Side-chain replacements in a minibinder against Sen15

The surface covered by this 75-residue minibinder comprised an exposed β-strand, the neighbouring loops and helix, and a basic C-terminal tail. It belonged to a tRNA-splicing endonuclease subunit Sen15 domain-containing protein from Clupeocephala.

Target sequence: MDEENRASSNWITQHPVYQDMLNLGVDDRAQVYGAFLVFLDLTEVRRWTGVAAVPCPELRAVLLEGREKEGEEVQVVYPLPAHRSVRHRELRCIVGRGNPALLCAVASDSTLVYQRLSDGLVTPDPPVDITDLGRRQHRKRRLRT

Starting binder sequence: SIYMAFLLFFLRKLGVEEAYIYEEDDNEDEYSATYYVQYYDEDGEYVQMTVEVILDEETYKRFEDEEVLERILNN

Backbone model:
Amino acid sequence: MDEENRASSNWITQHPVYQDMLNLGVDDRAQVYGAFLVFLDLTEVRRWTGVAAVPCPELRAVLLEGREKEGEEVQVVYPLPAHRSVRHRELRCIVGRGNPALLCAVASDSTLVYQRLSDGLVTPDPPVDITDLGRRQHRKRRLRT
Amino acid sequence: SIYMAFLLFFLRKLGVEEAYIYEEDDNEDEYSATYYVQYYDEDGEYVQMTVEVILDEETYKRFEDEEVLERILNN
Repeated sequence: MDEENRASSNWITQHPVYQDMLNLGVDDRAQVYGAFLVFLDLTEVRRWTGVAAVPCPELRAVLLEGREKEGEEVQVVYPLPAHRSVRHRELRCIVGRGNPALLCAVASDSTLVYQRLSDGLVTPDPPVDITDLGRRQHRKRRLRT
Repeated sequence: SIYMAFLLFFLRKLGVEEAYIYEEDDNEDEYSATYYVQYYDEDGEYVQMTVEVILDEETYKRFEDEEVLERILNN
């Protein structure tokens, strides 16, 4: 069996950043794989700088930390497979490390969707029926499950 | 909108069944939408947060296909 062909088929497993992530001691391999895909997106597509993987024992996950632009504050990114549930304690954990924080849902086809989360509202009062109709409009929606 | 669909998907991952959602009307940034969300968590505590759903151009164009969205929601 050709070693180069096997290596080409498993380019992710040979990537030094992926190997570094595996060595962080997080047992959730699907989450680690998702973290690597997010790392590539942040560094190669979104052009973030200084992106590093860090273990988070509280979440039993690999997080990413980096800067969206040179000179800006470090942001925390939580990669998570899309089918996984999230608890509110976990959200508070990531926002506590850096506010705002990003959660990135990783679909099985490798599609990434980011959600930037901030603790607390920009406007402290409920914005229902706000008369600021020129620039911002807030609408209530009932969540359906 | 596609952004609302992703917000609802996110809230479902949290186990939220009812929420007040306030959409920022003048969010004209490319491929993003911002929502203010208010609800009670599983412990009965009041939660208020801002959620910005962010897509890149390639992902946005793929989500115009409803089948792609279902793959994300069903995985």

In the starting model, the binder's third strand paired with the target's backbone at Y114, R116 and S118, while its first helix lay against target A82, V86, L91 and V113. Every structure and binding outcome described here was computed, and none was measured. Each variant was ranked against the template, meaning the best design up to that point. Replacements always refer to binder residues.

1. F10I shortened a side chain in the first helix that had rested against target L91, Q115 and L117. Judged against the template, the variant's predicted hold on the target was looser. I10 kept target Q115 and reached L103 but lost L91 and L117, suggesting that a short, branched side chain could not span the patch as the ring had.

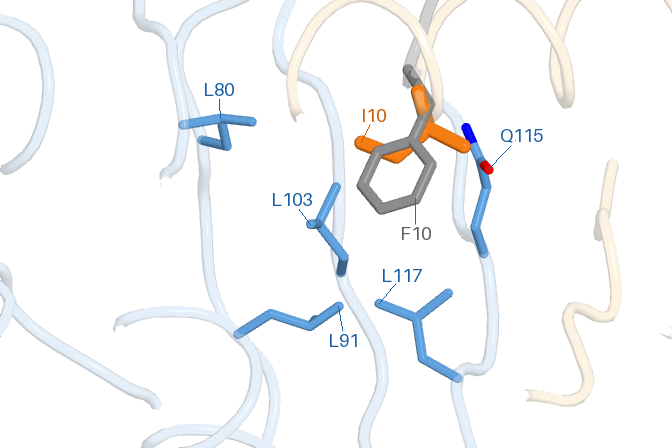
F10I beside target L91, L103, Q115 and L117, with the old side chain gray, the new one orange and target residues blue. Dashes in these pictures mark polar contacts in a single prediction; the discussion ignores those that don't recur across predictions.

2. A19V/E52H/V53L changed a loop residue that grazed target R141 and two residues of the third strand. E52 had formed a backbone hydrogen bond and a salt bridge with target R116, while V53 had brushed target V113, Y114 and Q115. Introduced together, the replacements were a large predicted setback for binding. The binder could no longer be placed reliably on the target. A lost salt bridge or disturbed strand pairing was plausible, but no single replacement could be blamed.

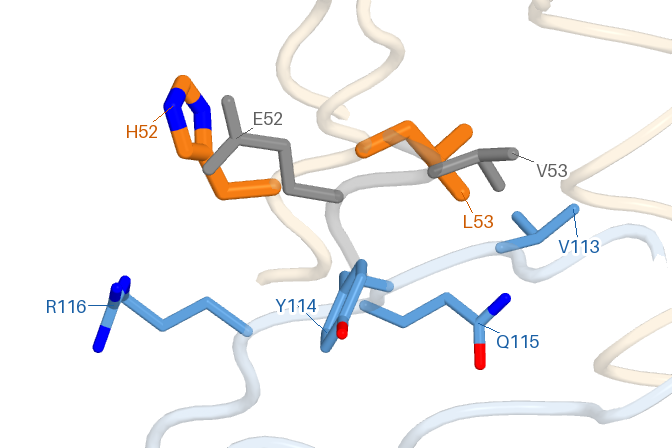
E52H and V53L with target V113, Y114, Q115 and R116.

3. A19R put a long, positive side chain at the loop position that grazed target R141. The variant's affinity was estimated to be close to the template's. The binder shifted on the target and R19 found no lasting partner, so the side chain probably contributed little.

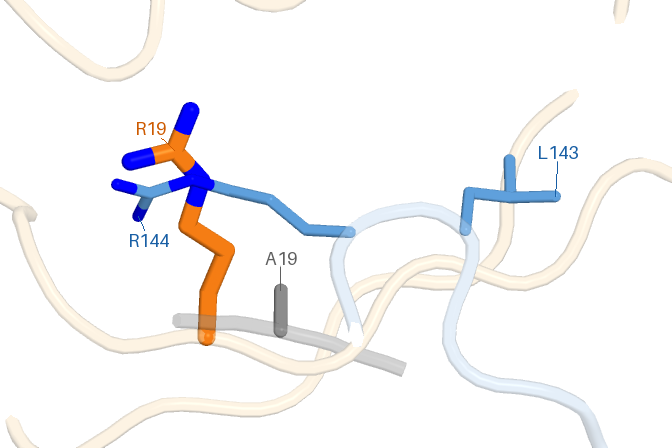
A19R with target L143 and R144.

4. T59I removed a hydroxyl in the second helix, where the threonine had lightly touched target T111 and L112. In its presence, modelled binding appeared unaffected. I59 settled against target T111, apparently too small a gain to matter.

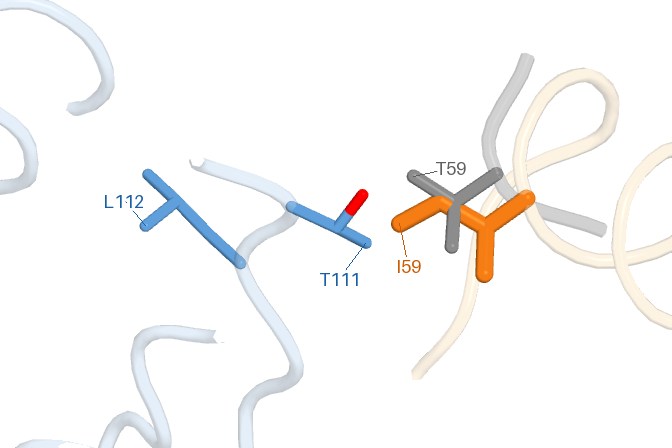
T59I with target T111 and L112.

5. L55F enlarged the loop residue just after the third strand, which lay against target V113. With this replacement, engagement was predicted to be enhanced, and the variant became the template. F55 still met target V113, while binder F10 gained target L103 and binder E23 formed a salt bridge with target R139. The ring may have adjusted how the binder sat, although its own contacts did not explain the gain.

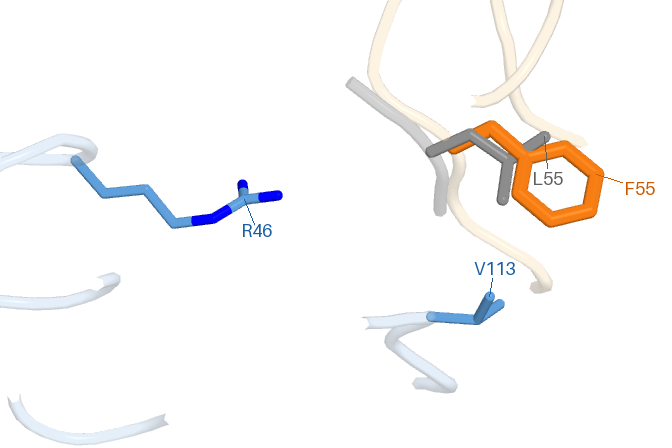
L55F with target R46 and V113.

6. N75Q lengthened the binder's last residue, which had only skimmed target H83 and S108. The predicted hold was firmer than the template's, and Q75 was carried forward with F55. The glutamine lay against target H83 and A107 and hydrogen-bonded to both the backbone and side chain of S108. Binder K13 also gained a bond to the backbone of target H83, although binder F10 lost some packing. The extra methylene probably brought the amide within reach of the target loop.

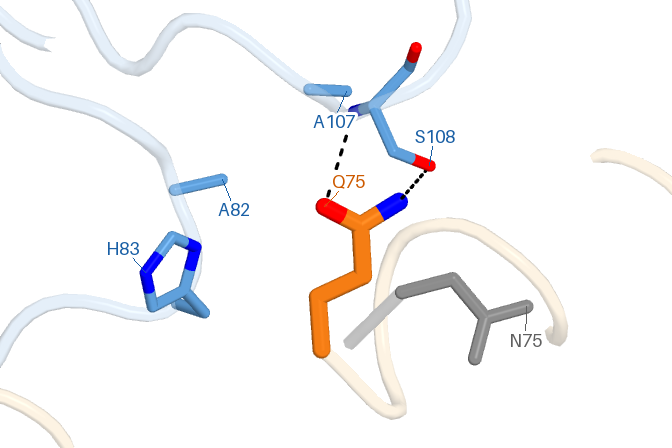
N75Q with target H83, A107 and S108, the old binder laid onto the new pose.

7. F10V removed the ring that now touched target L91 and L117. It was a setback for predicted binding. V10 met only target Q115, and binder K13 lost its contacts with target H83. As with isoleucine, the smaller side chain seemed unable to cover both target leucines.

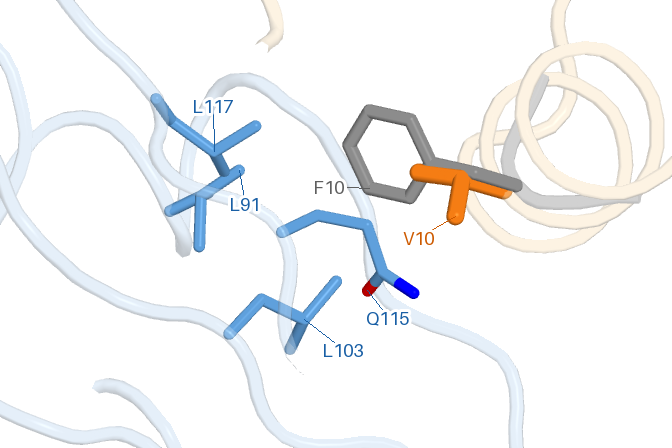
F10V with target L91, L103, Q115 and L117.

8. E17K reversed the charge of a loop residue in slight contact with target T145. Estimated affinity stayed near that of the template. K17 merely brushed target L143 and T145, suggesting that neither charge had a useful partner there.

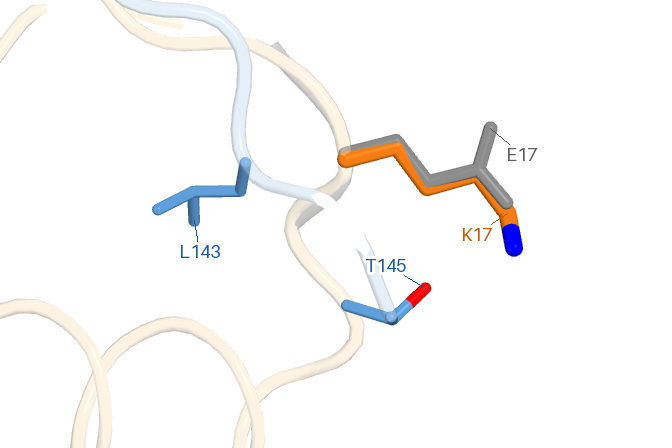
E17K with target L143 and T145.

9. F6L/Y20E/Q38E altered a helix residue resting on target V113, a strand residue grazing target R139, and another strand residue with no regular partner. With all three present, computed binding appeared unchanged. L6 kept target V113, E20 formed salt bridges with target K140 and R142, and E38 remained free. Binder F10 lost target L91 and binder I72 lost target A107, so gains and losses may have cancelled, or the bridges may have been worth little.

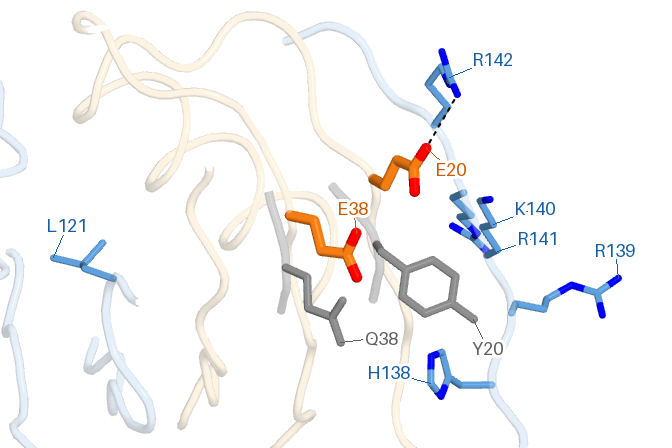
Y20E and Q38E with target L121, R139, K140 and R142.

10. Q75A stripped away the side chain that touched target H83 and A107 and bonded to S108. Engagement was predicted to be impaired. A75 made only a backbone hydrogen bond to target H83, and binder K13 lost its bond to that residue. Together with the asparagine comparison, this suggested that the position benefited from a side chain of glutamine's reach.

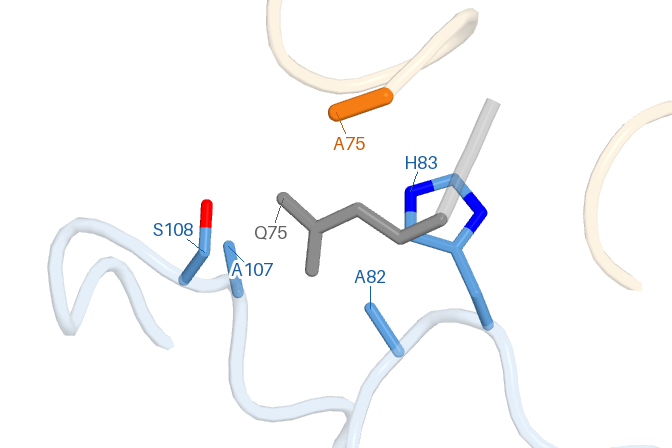
Q75A with target A82, H83, A107 and S108.

11. K13V replaced a lysine in the first helix that lay along target H83, hydrogen-bonded to its backbone and shared a backbone bond with target V86. The modelled hold was far looser than the template's. V13 touched target S85 and V86 but made neither bond, and binder Q75 lost target A107 and the S108 backbone. Lysine probably anchored this region by offering its amino group to a backbone carbonyl. Valine has no such group and is also less suited to a helix.

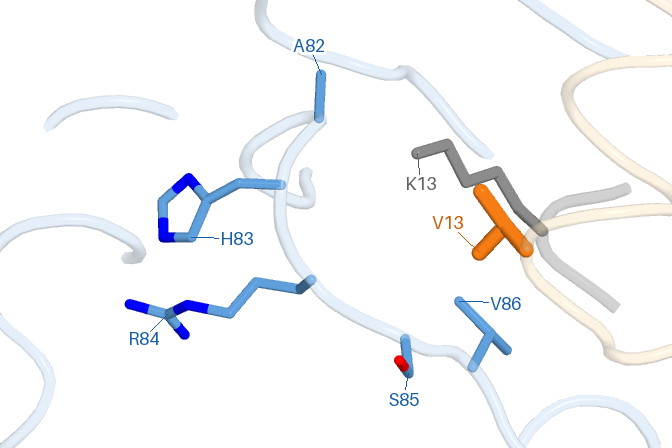
K13V with target H83, R84, S85 and V86.

12. Y20R placed a positive charge where tyrosine had skimmed target R139. Affinity was estimated to be about the same as the template's. R20 made no persistent contact, consistent with a peripheral position that tolerated varied chemistry.

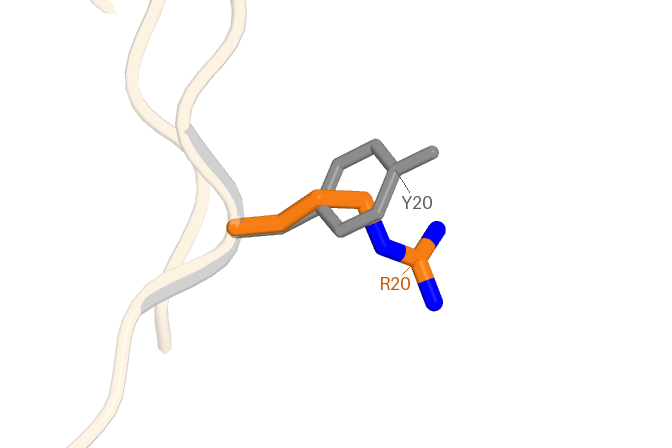
Y20R, the old binder laid onto the new pose, with no target residue close enough to draw.

13. F6L/F55L/I72F exchanged two rings touching target V113 for leucines and added a ring in the third helix, where I72 had met target A107. The combination was a predicted improvement for binding and became the template, retaining Q75 and returning position 55 to leucine. L6 and L55 both kept target V113, while F72 spanned target A82, A107 and V113. Binder F10 regained target Q115, and binder Q75 lost a bond to target S108. Broader nonpolar coverage by F72 was a plausible cause, but no variant isolated it.

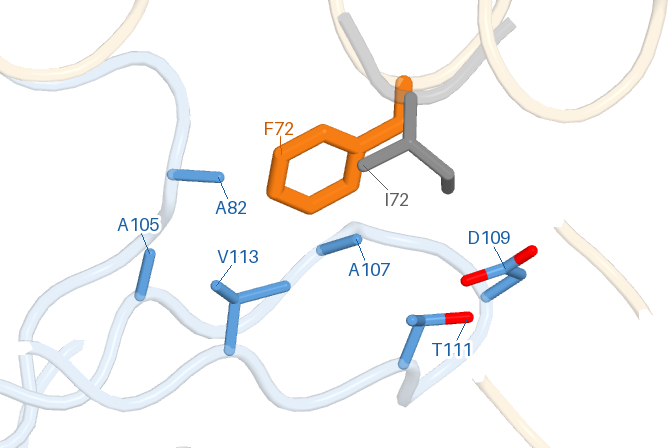
I72F with target A82, A105, A107 and V113.

14. A19F added a ring to a loop position now in glancing contact with target R141, R142 and L143. In its presence, predicted binding appeared unaffected. F19 lay against target L143 and T145, and backbone hydrogen bonds formed between this stretch of the binder and the tail. The cost of ordering a flexible tail may have offset those contacts.

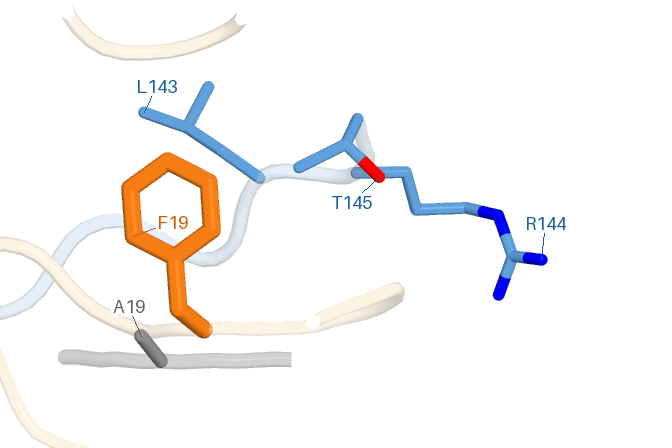
A19F with target L143, R144 and T145.

15. M4D introduced an acid early in the first helix, where methionine had no consistent partner in the template. Engagement was predicted to be preserved. D4 formed a salt bridge with target R141, and backbone bonds to the tail appeared again, this time with binder A19 unchanged. Once more, added contact with the tail seemed to bring little.

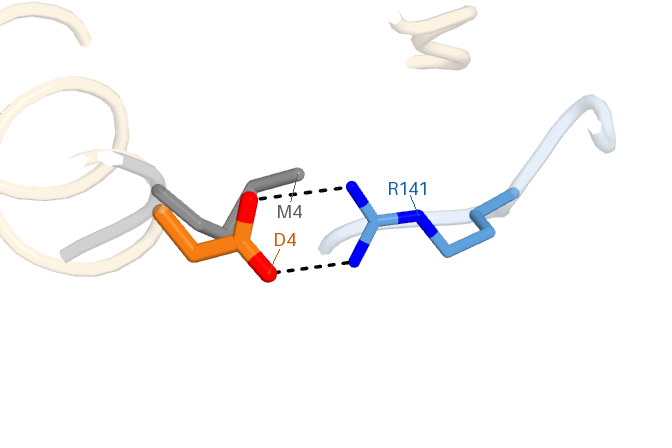
M4D with target R141.

16. Y36F removed the hydroxyl from a second-strand residue resting on target V122. The computed hold was neither firmer nor looser. F36 kept that contact, which suggested that the ring alone was sufficient.

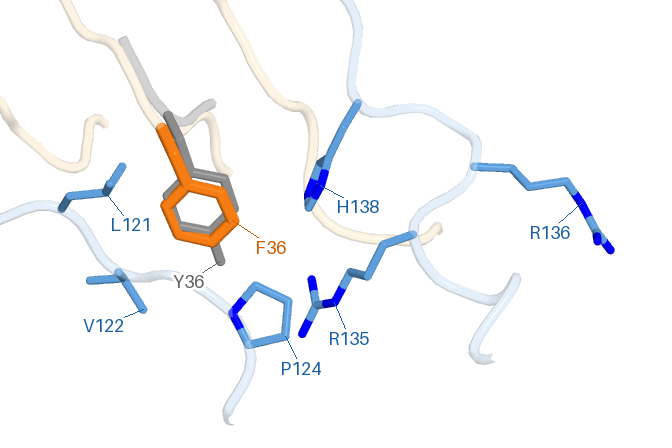
Y36F with target L121, V122 and P124.

17. L11E put a charge in the first helix at a leucine that had no regular contact with the target in the template. It was a predicted setback for binding. E11 found no partner either, and binder L14 lost target H88. The contacts did not clearly explain the result, though the leucine may have supported the binder's own hydrophobic core.

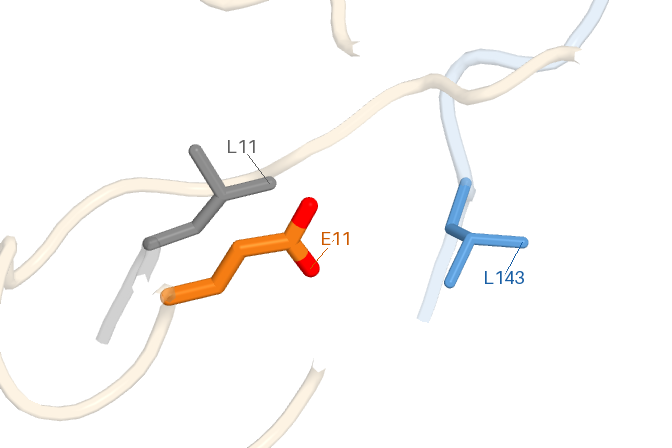
L11E with target L143.

18. L14I moved the branch point of a side chain nestled against target V86, H88 and L91. Estimated affinity was close to the template's. I14 retained target V86 and L91 but lost H88, and binder F10 lost target L91. The remaining nonpolar contact was apparently enough.

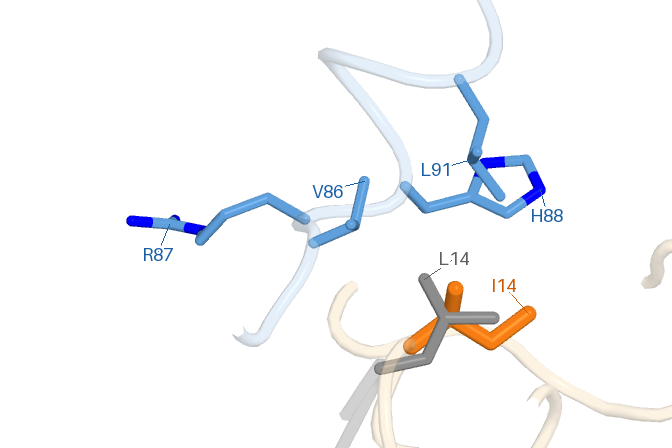
L14I with target V86, H88 and L91.

19. Q48E turned a third-strand amide, hydrogen-bonded to target T123, into an acid. Modelled binding appeared unaffected, and the template stayed as it was. E48 gave up the bond and lay against target L121, suggesting that the bond was dispensable.

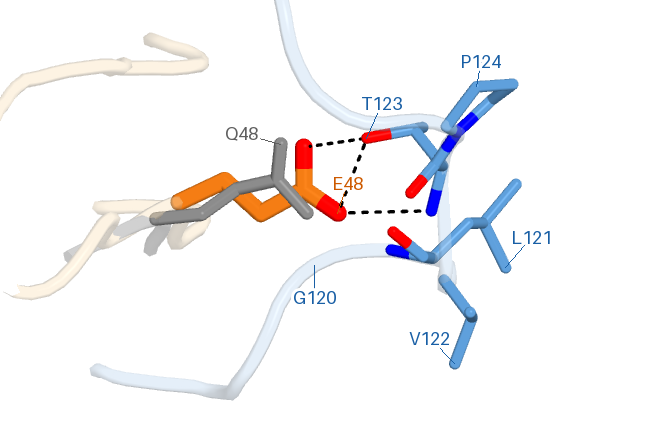
Q48E with target L121, V122 and T123.

The best design overall was variant 13, which differed from the start by F6L/I72F/N75Q and ranked far above it in predicted binding.

Final binder sequence: SIYMALLLFFLRKLGVEEAYIYEEDDNEDEYSATYYVQYYDEDGEYVQMTVEVILDEETYKRFEDEEVLERFLNQ

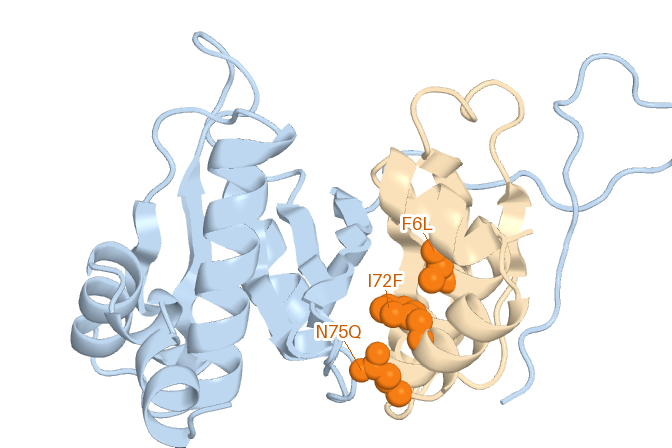
The whole final complex, with the target pale blue, the binder pale orange and the side chains that differ from the start as orange spheres.

Overall, the predictions favored a binder that paired its strand with target Y114, R116 and S118 and covered the nearby nonpolar surface. In the first helix, they preferred phenylalanine at position 10 for target L91 and L117, and lysine at 13 for the backbone around target H83. Either leucine or isoleucine served at 14. Near the binder's end, they favored glutamine at 75 beside target H83 and A107. The best combination also gathered binder F72, L6 and L55 around target V113.

The predictions argued against small branched residues at binder positions 10 and 13, a shorter side chain at 75, and an acid at 11. They also gave reason for caution in changing binder E52 and V53, although these were tested only together and alongside A19V. Extra salt bridges and backbone bonds to the target's basic tail came with no predicted gain, so the strand, the nonpolar patch and the adjoining loops appeared to be the better places to seek affinity.